The binder covers one face of a helix on an SOS-response transcriptional repressor, where alanine and leucine form a small hydrophobic patch bordered by lysines and a glutamate. Preceding the helix is a strongly basic stretch containing a tryptophan.

Target sequence: MVYIRTRRRWRKVSVSKKVKALLLEREKKQSDLMEVLGMSSKQSLSNKFSNERWSAEDLVKIAEYCGCKLAFILPNGERITISNADLTDEAET

Starting minibinder, 63 residues: GQEEAEAYVRELAEMLGSIDDPEELREFLAVIRRMLRRRGSLTRAQIRRALFLWLAYGITDIQ

Here is the predicted structure of the unmutated complex.
């Protein structure tokens, strides 16, 4: 019997894995995201993780919950942050 | 004490729950076992850092 086993040097990442990494680093629980995101069930939250269905609003709220900022990092290292104040979920007409 | 040890194990189980693929979890635990052999012991913070690198960057060659 001959087989070859190759150990991966890295694994593919995703937005959901990076969200989990942020929560881990900031010592926040994944279940707390139900309230942070205004979700009604654990299944709805689990579906976001499984289907990679993250809106900009979701990511901004998660970042701020973790004491962080969501940002674009320019090639020169400058940052353009997006905060809750930048979201247009308020009715302004 | 005993209550702290139970909390430690529970916290560790919660961290490992971040990996929902059984094959991926097995691979991560192999990395943890290698780190443990090399270092003699691992703190909770060292395991958390390893898991962070795994999740955030996909790094598998963790020292």

At the start, binder helix 3 lies across the target's Ala21 and Leu24, while helix 2 and the C-terminal loop reach the basic stretch around Arg11. All structures, and all verdicts on whether binding rises, falls or holds, are computed rather than measured.

Mutant A56V, scored against the target, shows a large loss in predicted affinity. Ala56 in helix 3 hydrogen bonds through its backbone to the target's Lys18, whereas valine loses that bond and only grazes the surface. A branched side chain probably prevents the close approach that alanine allows.

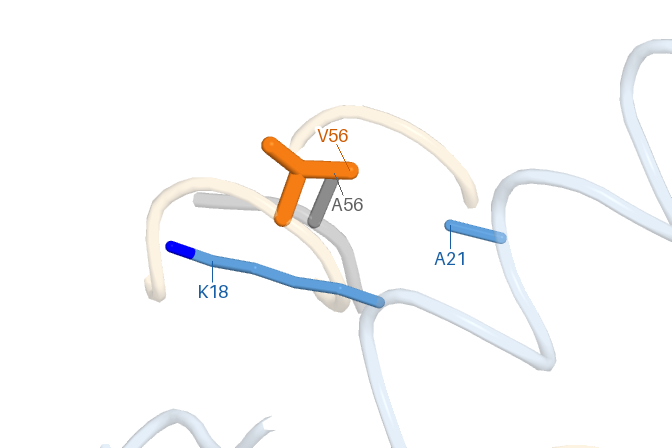
A56V beside target Lys18 and Ala21, with the old side chain gray, the new one orange and target residues blue. Here and below, any dashes link polar atoms that lie close in one sampled model; the discussion ignores those that don't recur across predictions.

Grafting Q2R onto the best design so far, still the starting sequence, leaves its predicted grip about the same. Neither side chain makes lasting contact with the target from this position in helix 1.

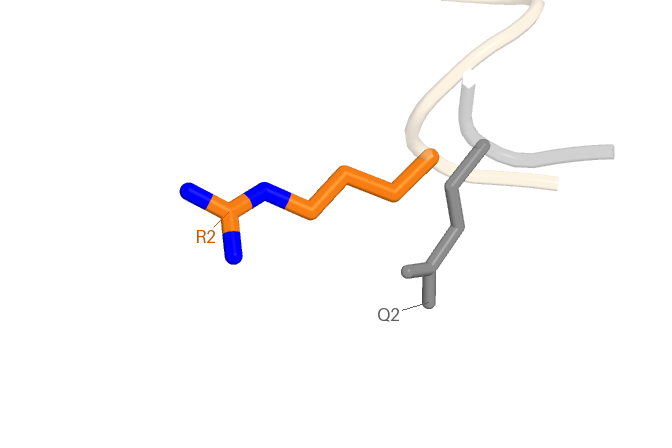
Q2R, with the old binder laid onto the new pose and no target residue near enough to draw.

For R48Y, the predicted outcome is a loss of affinity. Like arginine, tyrosine at this helix 3 position rests against the target's Leu24, and it adds a hydrogen bond to that residue's backbone. However, the binder shifts, parting its Met15 from target Leu24 and its Ser18 from target Lys20, which may outweigh the new bond.

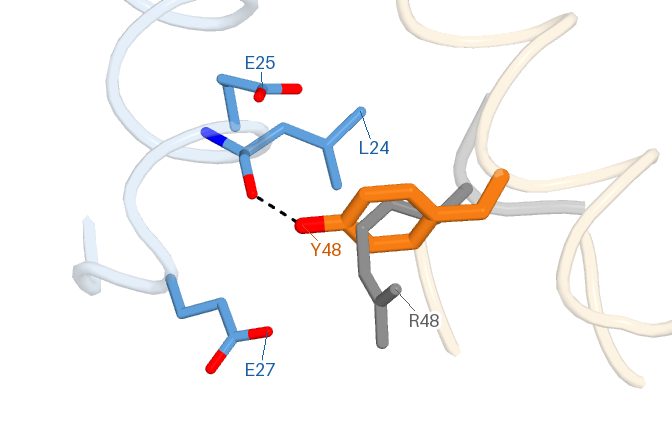
R48Y with target Leu24, Glu25 and Glu27.

Mutant E27Y shows a loss in computed affinity. The binder's Glu27, in helix 2, trades a salt bridge with the target's Arg11 for tyrosine packing against Trp10. Binder Glu24, Trp54 and Gly58 also lose interactions with Arg11, so the aromatic contact seems a poor exchange for that network.

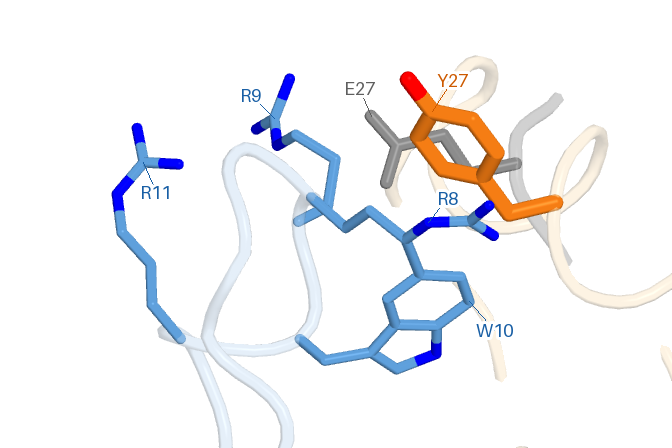
E27Y with target Arg8, Arg9, Trp10 and Arg11.

Introducing L55Q greatly loosens the modelled grip. Leu55 in helix 3 nestles among the target's Lys17, Lys20 and Ala21. Glutamine keeps only Ala21 of these and hydrogen bonds to Arg11. Lysines have long hydrocarbon stems, which likely form a nonpolar seat better suited to leucine than to an amide.

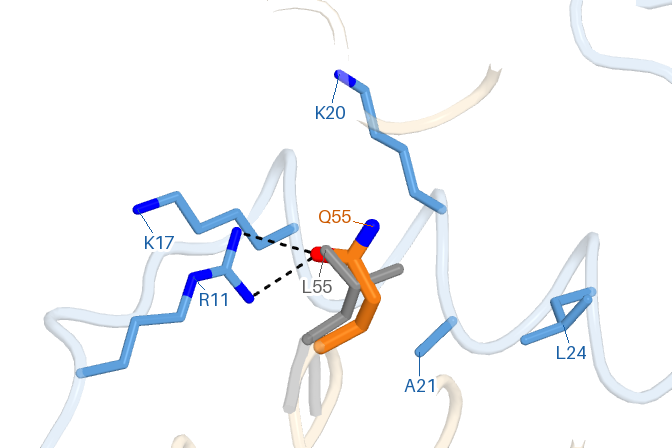
L55Q with target Arg11, Lys17, Lys20, Ala21 and Leu24.

For T60D, the prediction is a gain of affinity. Thr60, in the C-terminal loop, lies along the basic stretch and hydrogen bonds to the target backbone from Arg8 to Trp10. Aspartate instead forms a salt bridge with the target's Lys12. The pose shifts, bringing binder Asp21, Glu24 and Glu27 against Trp10 as both glutamates release Arg11. An added negative charge plausibly suits this basic region, though the rearrangement may also contribute. T60D is carried forward.

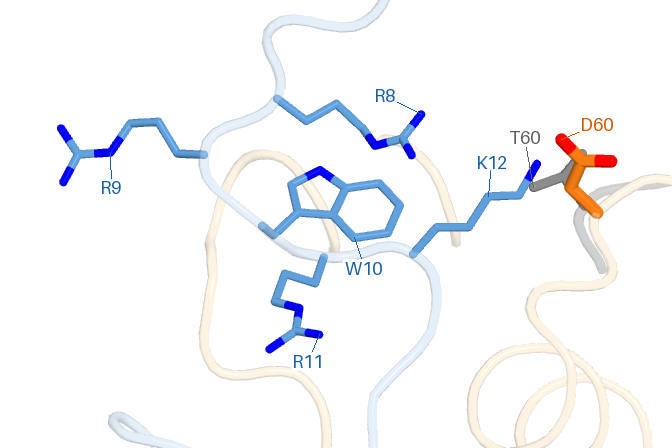
T60D with target Arg8, Arg9, Trp10, Arg11 and Lys12.

Mutant E23L, built on the T60D design, shows essentially no change in predicted affinity. Glu23 in helix 2 touches the target's Trp10, while leucine finds no stable partner, suggesting that this contact is worth little.

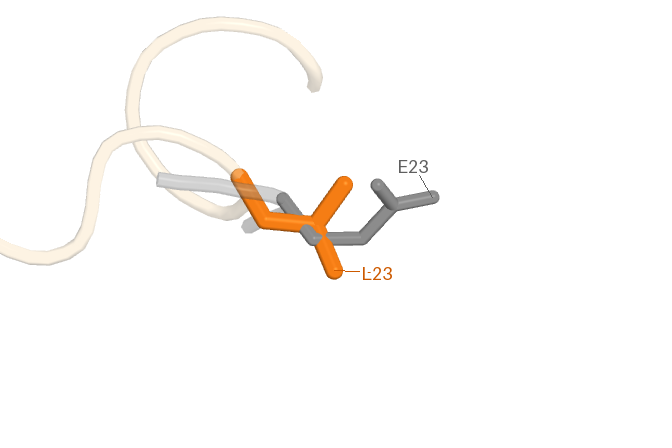
E23L, with the old binder laid onto the new pose and no target residue in range.

Adding F52E to the best design so far weakens its predicted hold. Phe52 in helix 3 covers the target's Ala21 and Glu25. Glutamate gives up Ala21 and puts a negative charge beside Glu25, and the binder moves. Lost nonpolar packing and charge repulsion probably both count against it.

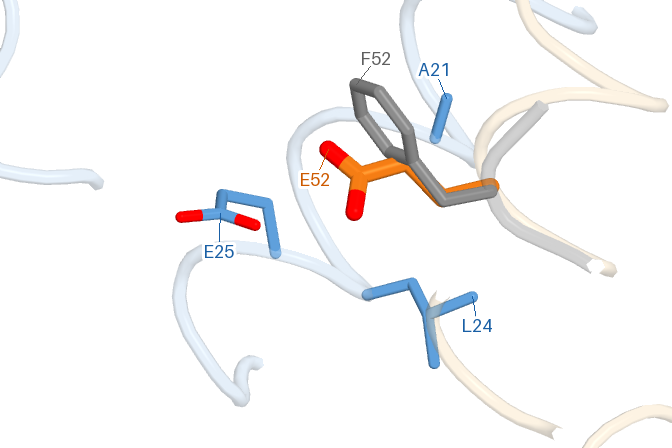
F52E with target Ala21, Leu24 and Glu25.

For R48Y, now combined with T60D, the predicted outcome is a loss of affinity. Tyrosine again keeps the contact with target Leu24 and bonds to its backbone, and again the pose shifts and binder Ser18 loses its bond to Lys20. In both backgrounds, the ring appears to fit at the expense of contacts elsewhere.

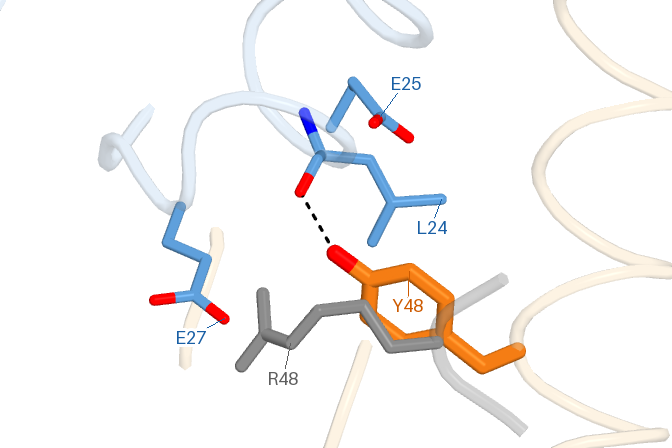
R48Y in the T60D design, with target Leu24, Glu25 and Glu27.

Mutant Y57H has about the same computed affinity as the best design so far. Tyr57 in helix 3 only brushes the target's Val13 and Lys18, and histidine is similarly peripheral near Trp10 and Val13. The pose changes, but the contacts gained and lost apparently balance.

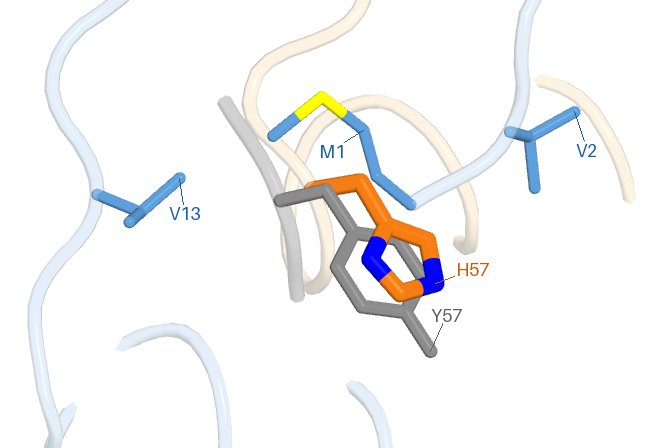
Y57H with target Met1, Val2 and Val13, the old binder laid onto the new pose.

Grafting on A13F leaves the modelled grip essentially unchanged. Neither alanine nor phenylalanine engages the target from this helix 1 site, so the extra hydrophobic surface adds nothing evident to the interface.

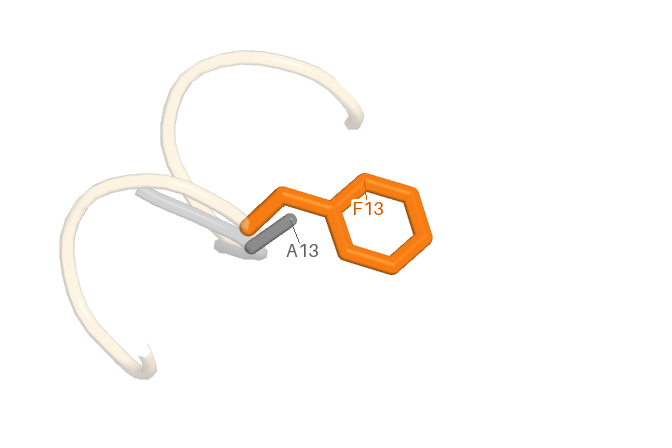
A13F, with no target residue close enough to draw.

For T43S, the prediction is no appreciable change in affinity. This binder loop position has no persistent target contact with either residue. A salt bridge appears between binder Arg48 and the target's Glu27, without a discernible benefit.

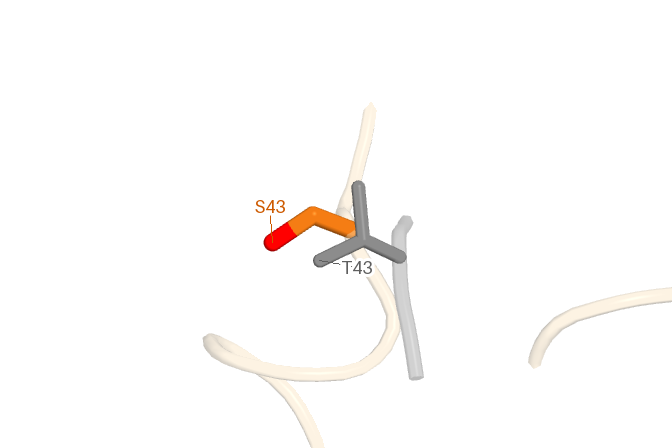
T43S, with no target residue in range.

Mutant D21I shows a large loss in predicted affinity. Asp21, in the loop before helix 2, rests against the target's Trp10. With isoleucine the binder cannot be placed reliably, so there are no trustworthy new contacts to explain the result.

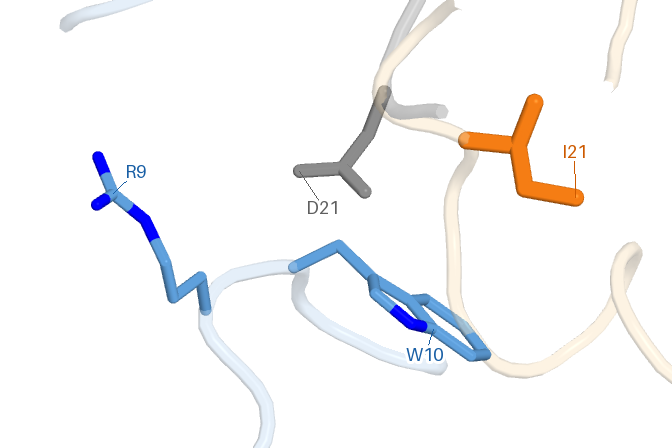
D21I laid onto the earlier design's pose, with target Arg9 and Trp10.

Putting D21P at the same site sharply loosens the predicted grip, and the placement is again uncertain. Aspartate just before a helix often caps it by accepting backbone hydrogen bonds. Neither isoleucine nor proline has a side chain that can do so, which is one possible reason for both losses.

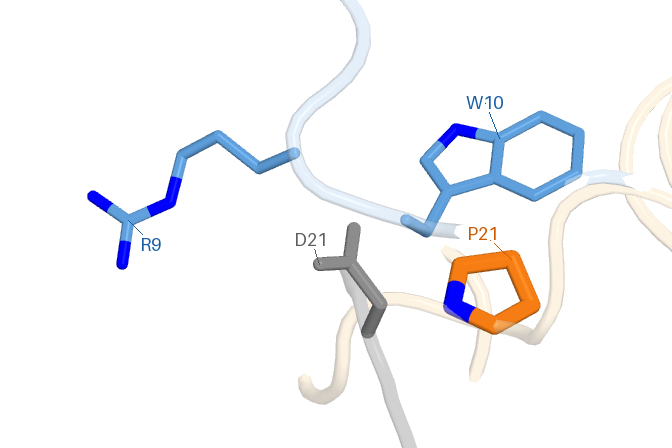
D21P laid onto the earlier design's pose, with target Arg9 and Trp10.

For A56M, the computed outcome is a loss of affinity. Methionine lies against the target's Lys18 and Ala21, but the backbone bond to Lys18 disappears, as does the one from binder Ser18 to Lys20. Together with the valine result, this suggests that position 56 needs to stay small.

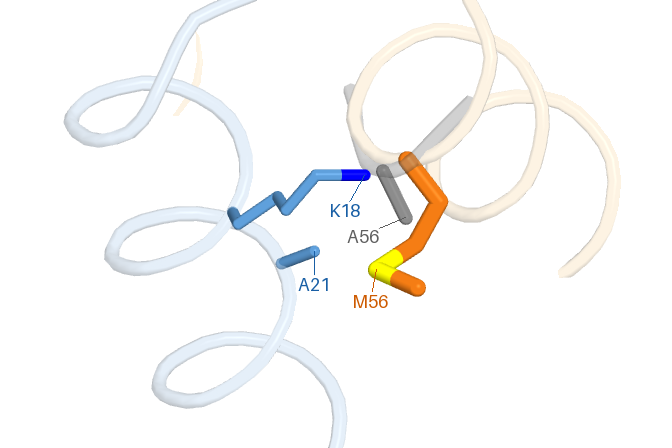
A56M with target Lys18 and Ala21.

Mutant E24P, scored against the target, shows a gain in predicted affinity. Glu24 in helix 2 touches the target's Trp10 and forms a salt bridge with Lys17, whereas proline makes no lasting contact. The binder resettles: its Met15 forms a backbone hydrogen bond with target Gln30, and its Leu16 meets Leu23 and bonds through the backbone to Lys20. Binder Asp20 and Asp21 release Lys20 and Trp10, respectively, and Ser18 loses its backbone bond. Proline is often tolerated in a helix's first turn, and it may act indirectly here by favoring a pose that engages helix 1. E24P is carried forward with T60D.

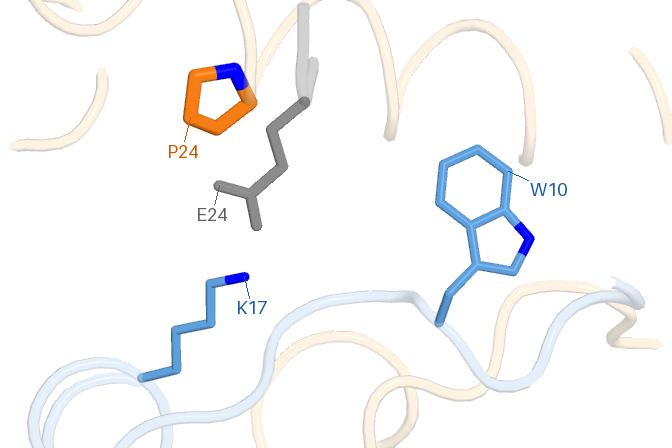
E24P with target Trp10 and Lys17.

Grafting G58A onto this double mutant leaves its expected grip about the same. Gly58, in the loop after helix 3, skims the target's Val13, while alanine touches Lys12. The added methyl group seems to be accommodated without contributing much.

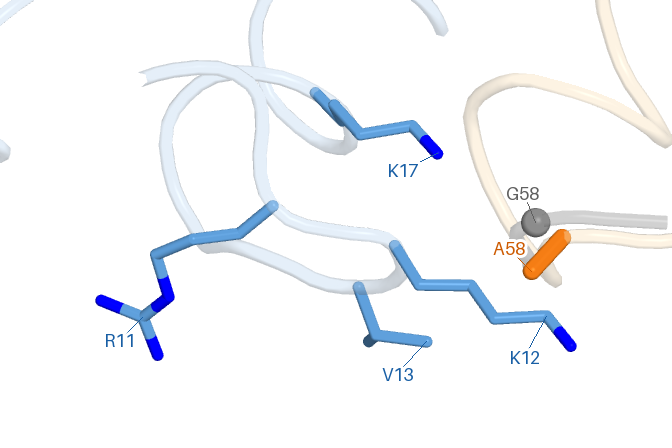
G58A with target Arg11, Lys12, Val13 and Lys17.

For S18A, the predicted outcome is little or no change in affinity. In the current pose, binder loop residue Ser18 hydrogen bonds to the target's Lys20, which alanine scarcely reaches. The bond may be dispensable because water can satisfy both partners.

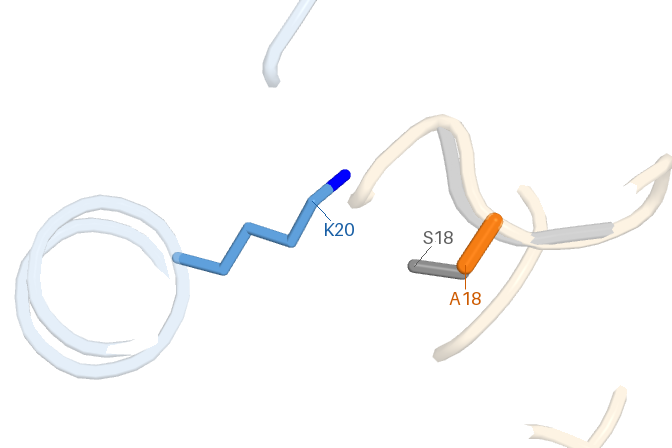
S18A with target Lys20.

The best design overall carries T60D and E24P. It is predicted to bind far better than the start, and its interface is modelled with confidence.

Final sequence: GQEEAEAYVRELAEMLGSIDDPEPLREFLAVIRRMLRRRGSLTRAQIRRALFLWLAYGIDDIQ

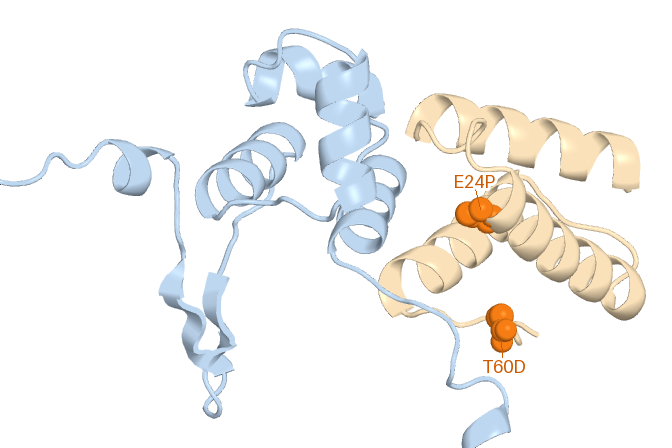
The final complex, with the target pale blue, the binder pale orange and the substituted side chains Pro24 and Asp60 as orange spheres.

The predictions favor a binder that covers the target's Ala21 and Leu24 patch with nonpolar side chains. On binder helix 3, that means leucine at 55 between the lysine stems, phenylalanine at 52 over Ala21 and Glu25, and a small alanine at 56 whose backbone can reach Lys18. Binder Leu51 and Arg48 enclose Leu24 together with Leu12 and Leu16 of helix 1, while the backbones of Met15 and Leu16 bond to the target's Gln30 and Lys20.

Around this core, the predictions favor aspartate at binder positions 60 and 21 and proline at 24, although none is among the final interface's steady contacts. They disfavor polar or acidic replacements at 55 and 52, larger residues at 56, tyrosine at 48 or (in the starting pose) 27, and isoleucine or proline at 21. An extra hydrogen bond or packing contact is best judged by what happens to the rest of the interface.